A proline juts from the Cys-Pro-Trp-Cys motif of our target, a glutaredoxin domain-containing protein from Verrucomicrobiota, and an antibody Fv settles over it. All structures and binding effects discussed here are computed estimates, and none has been checked by experiment.

Target sequence: MKLYLKTWCPWCVAAREWLDMRGFGYELIDVEADRADYDEMIQLSGQSKTPTLVTREGVVLPDFGPEELEIFVARHGLKP

Starting antibody: VH: QVQLVQSGAEVKKPGASVKVSCKASGYTFTKHLLNWMRQAPGQGLEWMGWILPKVSKTTYADKFQGRVTFTLDTSISTAYMELSRLRSDDTAVYYCARVMQDSLNKSLIIDIWGQGTLVTVSS VL: DVVMTQSPLSLPVTLGQPASISCRSSQSLLESDGYNALHWYLQKPGQSPQLLIYLVSNRFSGVPDRFSGSGSGTDFTLKISRVEAEDVGVYYCMQSFGGTITFGQGTKLEIK

In silico complex, binder last:
Amino acid sequence: MKLYLKTWCPWCVAAREWLDMRGFGYELIDVEADRADYDEMIQLSGQSKTPTLVTREGVVLPDFGPEELEIFVARHGLKP
Amino acid sequence: QVQLVQSGAEVKKPGASVKVSCKASGYTFTKHLLNWMRQAPGQGLEWMGWILPKVSKTTYADKFQGRVTFTLDTSISTAYMELSRLRSDDTAVYYCARVMQDSLNKSLIIDIWGQGTLVTVSS
Amino acid sequence: DVVMTQSPLSLPVTLGQPASISCRSSQSLLESDGYNALHWYLQKPGQSPQLLIYLVSNRFSGVPDRFSGSGSGTDFTLKISRVEAEDVGVYYCMQSFGGTITFGQGTKLEIK
Repeated sequence: MKLYLKTWCPWCVAAREWLDMRGFGYELIDVEADRADYDEMIQLSGQSKTPTLVTREGVVLPDFGPEELEIFVARHGLKP
Repeated sequence: QVQLVQSGAEVKKPGASVKVSCKASGYTFTKHLLNWMRQAPGQGLEWMGWILPKVSKTTYADKFQGRVTFTLDTSISTAYMELSRLRSDDTAVYYCARVMQDSLNKSLIIDIWGQGTLVTVSS
Repeated sequence: DVVMTQSPLSLPVTLGQPASISCRSSQSLLESDGYNALHWYLQKPGQSPQLLIYLVSNRFSGVPDRFSGSGSGTDFTLKISRVEAEDVGVYYCMQSFGGTITFGQGTKLEIK
């Protein structure tokens, strides 16, 4: 799964910590390092806020905090 | 009523530590970033860092790295700032402050401040 | 670190007259989302700071419309169209670019 983020954003830092502590694998995509990646996130999610998570199946969790991430992982049966 | 209520004034000797509390009410504690700032008497504002309560994740300003620790007790919606190895130039009013939950972006816009806690460091 | 420079540092004003405060940053505050991460605070005597203007020009709830903000990049201005007695205090600009915070030195506004 792909995690679109800004490396300095506190909510993005929290998302990385939450996933890393639980052993989830993800591709880290810094939307500020390449504008094309920012545009890709916007196209997939319909909005410009980070963090945004996209699963291998294409399910999108936009503009989330740790609480929303926890619910999303459980609801979609995502495993480390 | 959104409110941040801080612990009372403290007097410390050089080399000691101080721990300031900040109790939040009127909002969901885990949904807002908290910042700590200080203001020396007659001086401007200085940022010390932030903590994200949901995951206890912290960032400290470079000046305070190694001397400051942010902690929290989410069961009572309270944040703590501990500053160690105090010096006389640590005499200041210390503030906790909430980041606004901004739907426009994730900017660090501070909307609510605690009343401040005076810490006096003197021999 | 981003250095924030305010001018003037002392601003005596006659009641009812306009006031203008300048804030300059050592680097652009324009974020990748198109917003400038620049905000204005007022600290009235004996009080905690209070938010006046966020993201350059947005007045916070309850702030009178005689306060306005403008600017972009590295140069920003706070204006008070007609100064009132309750406007006395120290004005700070604050940058939040890239997840760090610095304040300007403050501008003390006082009645002549």

Numbering runs sequentially along each chain, with no antibody scheme applied. Antibody residues carry the label VH or VL, and unlabelled residues belong to the target, including that proline, Pro10. Each variant is made from and compared with the template, meaning the best design so far.

VL Gly98, in CDR-L3, only grazes the target's Trp8. What happens when G98L gives it a hydrophobic side chain?

Prediction: Binding is expected to stay about the same, so the template is kept. The leucine rests against Trp8, and VH Lys54 gains a salt bridge to Glu70, but backbone hydrogen bonds with Lys49 and Arg35 disappear. The gains and losses may cancel.

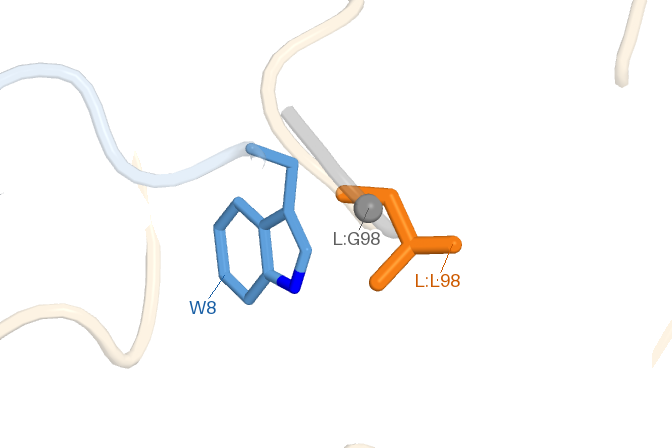
VL G98L beside Trp8, with the old residue in gray, the new one in orange and the target in blue. Dashes in these pictures mark polar contacts in a single prediction; the description keeps to bonds found in a majority of the models.

Its neighbor, VL Gly99, also just brushes Trp8. How does leucine fare there, as G99L?

Prediction: The mutation is predicted to impair binding. The antibody has no reliable placement on the target, so we can only suppose that the loop needs glycine's small size or flexibility here.

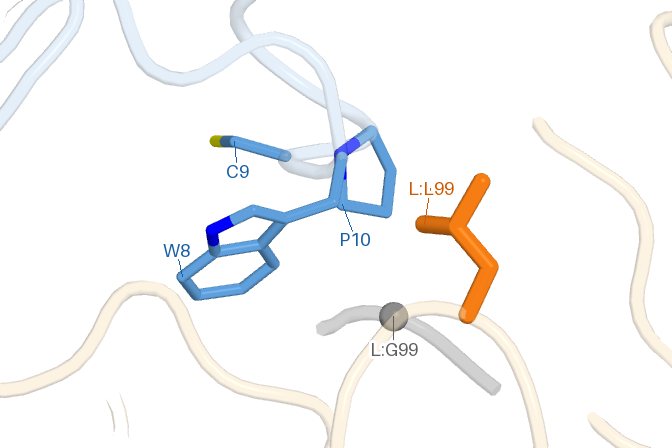
VL G99L with Trp8, Cys9 and Pro10.

In CDR-H3, VH Lys106 lies against Cys9 and forms a salt bridge with Asp63. What does K106R do, keeping the charge but changing its shape?

Prediction: Predicted binding is essentially unchanged, and lysine stays. The arginine finds no lasting partner, while VH Val55 shifts from Ala14 to Glu17. The bridge to Asp63 apparently contributes little.

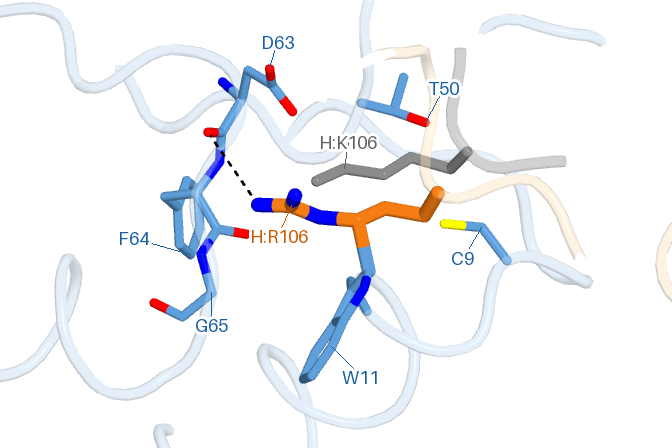
VH K106R among target residues including Cys9, Thr50 and Asp63.

Return to VL Gly98, at the edge of Trp8. What if G98Y supplies an aromatic ring?

Prediction: This variant is expected to be a weaker binder, and its position on the target is uncertain. Aromatic rings can stack on tryptophan, but a rigid tyrosine may not fit this space.

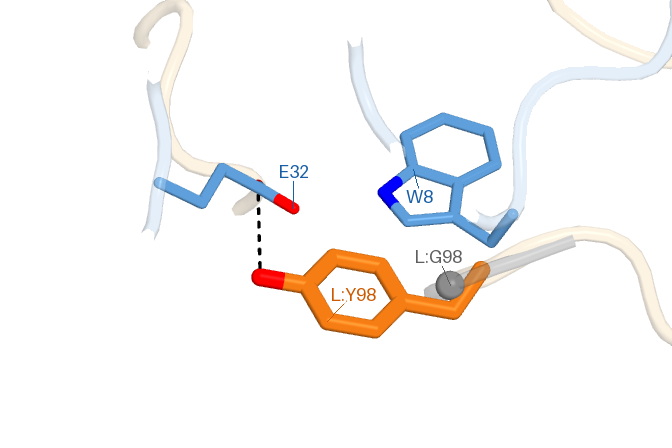
VL G98Y with Trp8 and Glu32.

VL Glu31, in CDR-L1, touches Trp8 but sits near the like charge of the target's Glu32. What follows from making it neutral with E31L?

Prediction: Predicted binding is weaker. No dependable arrangement of the complex emerges, so contacts cannot tell us why. Removing an apparent repulsion also removes whatever else the residue does.

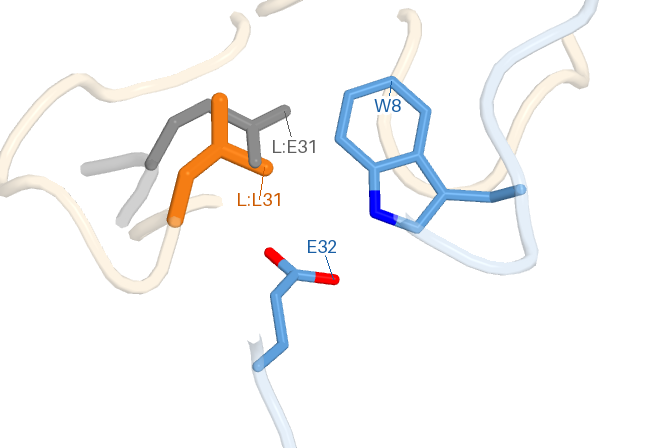
VL E31L with Trp8 and Glu32.

VH Lys106 still contacts Cys9 and Asp63. What happens when K106D reverses its charge and shortens it?

Prediction: The mutation is predicted to improve binding greatly, and this variant becomes the template. The aspartate forms a salt bridge with Lys6, nestles against Lys49, and hydrogen bonds to both the backbone and side chain of Thr50. Elsewhere, VL Asp33 meets Tyr38 and VL Glu31 leaves Trp8. A short carboxylate probably suits this cluster of positive charges and hydrogen bond donors.

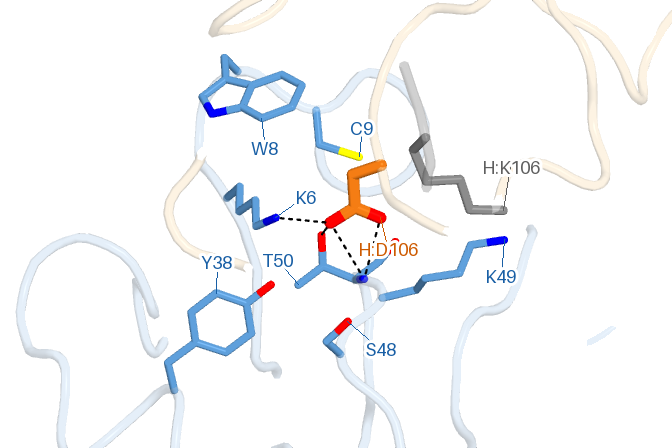
VH K106D among target residues including Lys6, Lys49 and Thr50.

VL Ser32 hydrogen bonds to the target's Glu32, touches Tyr38 and makes a backbone hydrogen bond with Arg35. How does the nonpolar S32I compare?

Prediction: Little change in binding is expected, and serine remains. Isoleucine keeps the backbone bond and lies against Glu32, Arg35 and Tyr38, while VL Asp33 loses touch with Tyr38. The added packing may offset the missing hydrogen bond to Glu32.

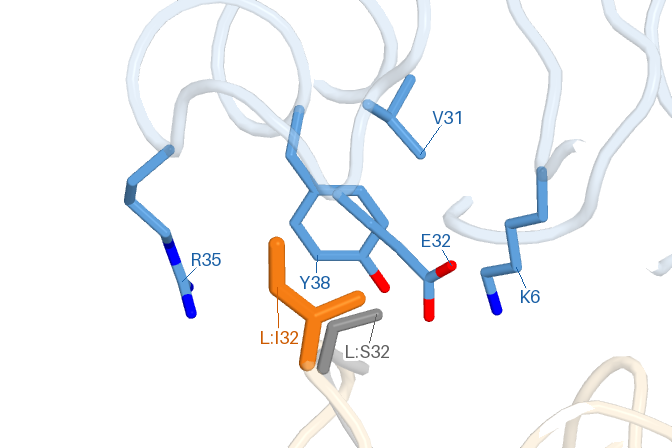
VL S32I with target neighbors including Glu32, Arg35 and Tyr38.

VL Gly98 still scarcely reaches Trp8. What about a long, positively charged side chain, through G98K?

Prediction: This variant is expected to be a stronger binder and takes over as the template. The lysine lies against Trp8. Leucine does that too without a predicted gain, though on an earlier template, so flexibility or positive charge near Trp8 and Glu32 may make the difference. No salt bridge to this lysine is seen.

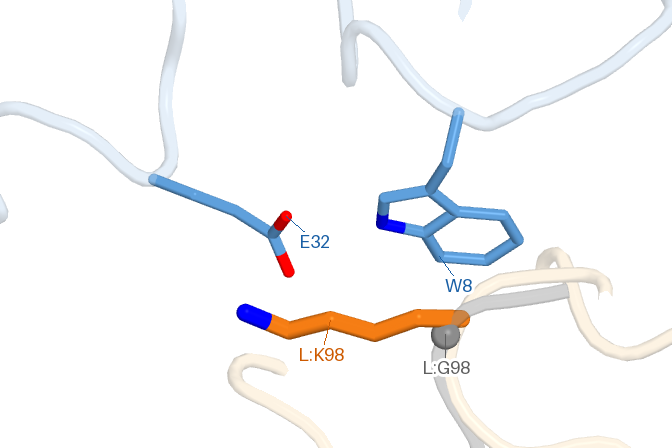
VL G98K with Trp8 and Glu32.

VH Leu33, in CDR-H1, rests on Pro10. What is the effect of removing its side chain with L33G?

Prediction: Predicted binding is much weaker. Glycine loses Pro10 and makes only glancing contact with Trp11. It probably leaves a gap over the proline's nonpolar ring, and may loosen the loop as well.

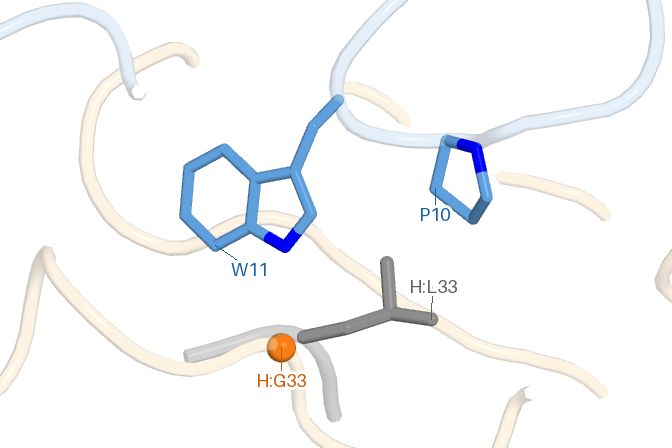
VH L33G with Pro10 and Trp11.

VH Asp106 engages Lys6, Lys49 and Thr50. What does D106T do, staying small and polar but dropping the charge?

Prediction: It is predicted to impair binding severely. Threonine touches Cys9 in place of those partners, and VH Leu52 slips off Pro10. A hydroxyl seems unable to stand in for the carboxylate's salt bridge and hydrogen bonds.

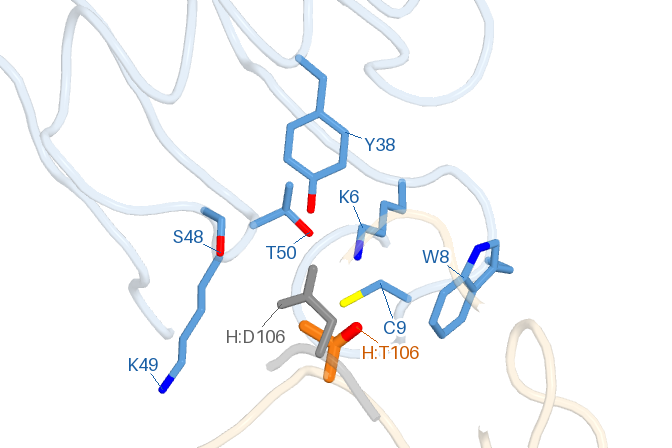
VH D106T among target residues including Lys6, Cys9 and Thr50.

Consider VH Leu33 on Pro10 again. What if L33F enlarges it?

Prediction: We expect a weaker binder. Phenylalanine covers both Pro10 and Trp11, and VH Lys54 gains a bridge to Glu70, but VH Leu52 loses Pro10 and VH Lys57 loses its bridge to Glu17. The larger ring may win its contacts at its neighbors' expense.

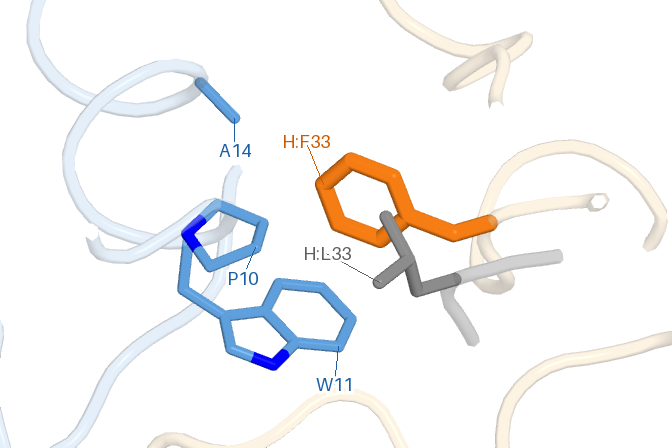
VH L33F with Pro10, Trp11 and Ala14.

VL Lys98 lies along Trp8. What comes of flipping its charge with K98E?

Prediction: The reversal is predicted to impair binding. Glutamate still touches Trp8 but brings a negative charge close to Glu32. Repulsion is a plausible cost, even though VL Glu31 no longer sits near that same residue.

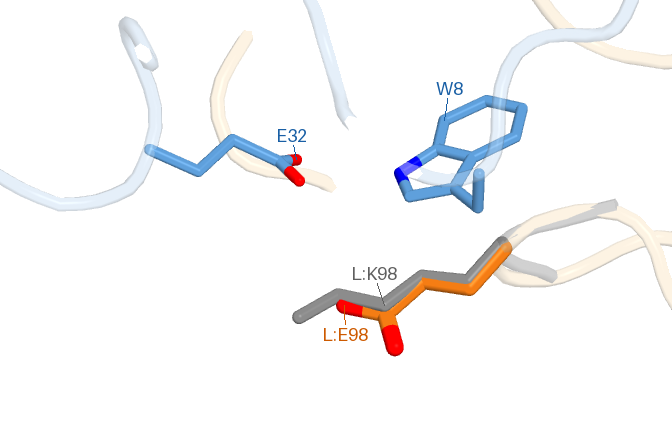
VL K98E with Trp8 and Glu32.

And if K98V trades that VL lysine on Trp8 for a short, neutral side chain?

Prediction: Predicted binding is weaker, so lysine stays. Valine also contacts Trp8, which suggests that touching the ring is not enough and that lysine's charge, perhaps with its reach, matters.

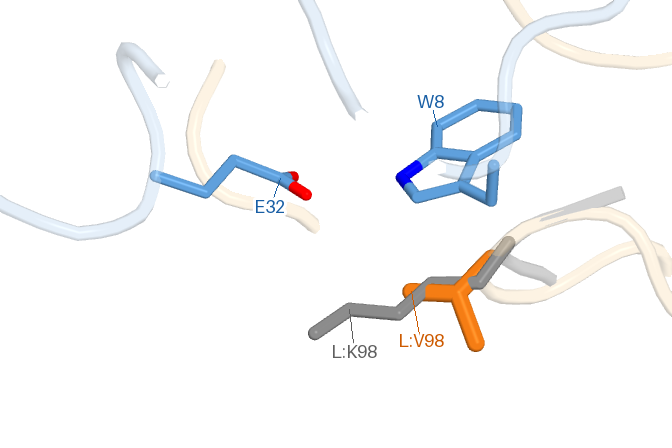
VL K98V with Trp8 and Glu32.

Tyrosine offers both a hydroxyl and a broad surface. How does VH D106Y fare where aspartate meets Lys6, Lys49 and Thr50?

Prediction: This variant is expected to be a far weaker binder. The ring contacts Trp8, Cys9 and Lys49, but aspartate's polar bonds vanish. VH Ser103 also loses its bond with Lys49, and VH Leu108 leaves Pro10, so the bulk probably disturbs the surrounding loop.

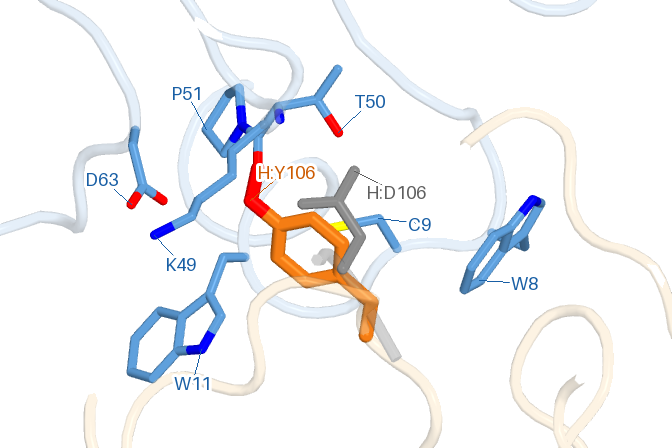
VH D106Y among target residues including Trp8, Cys9 and Lys49.

VH Ser103, in the same loop, makes a backbone hydrogen bond with Lys49. What happens with S103Y?

Prediction: The mutation is predicted to impair binding. The bond is lost, and tyrosine merely skims Asp63 and Glu68. Even a backbone contact can depend on the side chain, perhaps here because a large one shifts the loop.

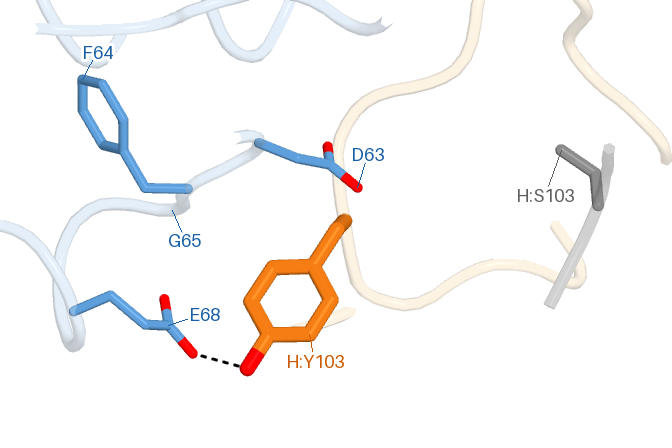
VH S103Y near Asp63 and Glu68, with the old antibody laid onto the new pose.

VL Asp33, in CDR-L1, forms its own salt bridge with Lys6 and leans on Tyr38. What does the neutral D33T do?

Prediction: Predicted binding is far weaker, and the complex has no trustworthy orientation. Losing the negative charge beside Lys6 is a likely cause, although we have no new contacts to inspect.

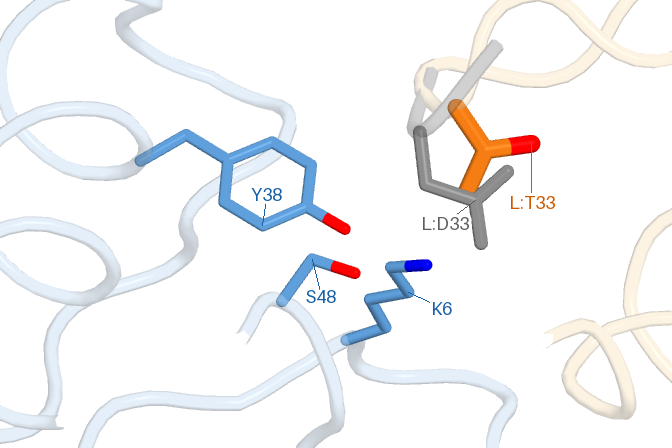
VL D33T with Lys6, Tyr38 and Ser48.

VH Asn105, in CDR-H3, makes only faint contact with Lys49. What results from trimming it with N105S?

Prediction: The mutation is predicted to improve binding and joins the template. Serine is just as marginal against Lys49, and VL Asp33 loses its contact with Tyr38, so the contacts do not explain the gain.

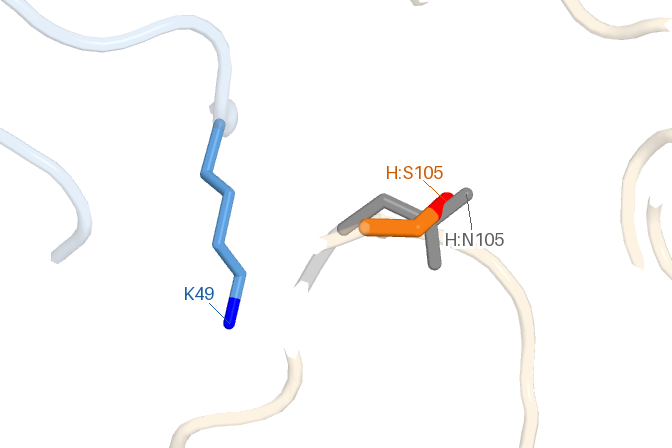
VH N105S beside Lys49.

VH Leu52, in CDR-H2, covers Pro10 and Trp11. How does a polar residue of similar size compare, in L52N?

Prediction: A weaker binder is expected, and leucine is retained. Asparagine hydrogen bonds to the backbone of Pro10 and still touches Trp11, which VH Lys54 now reaches too. That bond probably fails to repay the lost nonpolar packing on the proline and the cost of taking an amide out of water.

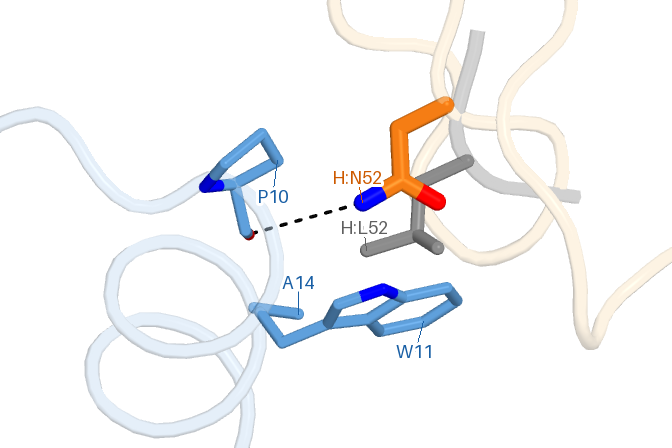
VH L52N with Pro10, Trp11 and Ala14.

The best design of the series carries VH K106D, VH N105S and VL G98K, and its predicted binding is far stronger than that of the starting antibody.

Final antibody: VH: QVQLVQSGAEVKKPGASVKVSCKASGYTFTKHLLNWMRQAPGQGLEWMGWILPKVSKTTYADKFQGRVTFTLDTSISTAYMELSRLRSDDTAVYYCARVMQDSLSDSLIIDIWGQGTLVTVSS VL: DVVMTQSPLSLPVTLGQPASISCRSSQSLLESDGYNALHWYLQKPGQSPQLLIYLVSNRFSGVPDRFSGSGSGTDFTLKISRVEAEDVGVYYCMQSFKGTITFGQGTKLEIK

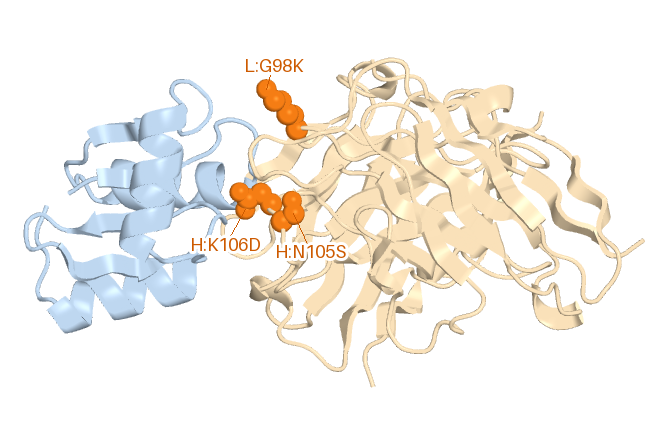
The whole final complex, with the target in pale blue, the antibody in pale orange and the side chains that differ from the start as orange spheres.

So what does this target want from a binder? The predictions favor a fitted hydrophobic cover for Pro10, built from VH Leu33, VH Trp50, VH Leu52 and VH Leu108. They strongly favor short acidic side chains facing Lys6, namely VL Asp33 and VH Asp106, the latter also bonding to Thr50. Beside Trp8 they prefer lysine at VL 98 and glycine at VL 99, and near Lys49 they prefer serines at VH 103 and VH 105. VH Lys54 and VH Lys57 add modeled salt bridges to Glu67 and Glu17, though no variant tests them directly.

The predictions argue against shrinking or enlarging VH Leu33, making VH Leu52 polar, replacing VL Glu31 with leucine, or placing tyrosine at VL 98, VH 103 or VH 106. The heaviest predicted penalties come from stripping VH Leu33 off the proline or giving up either aspartate beside Lys6.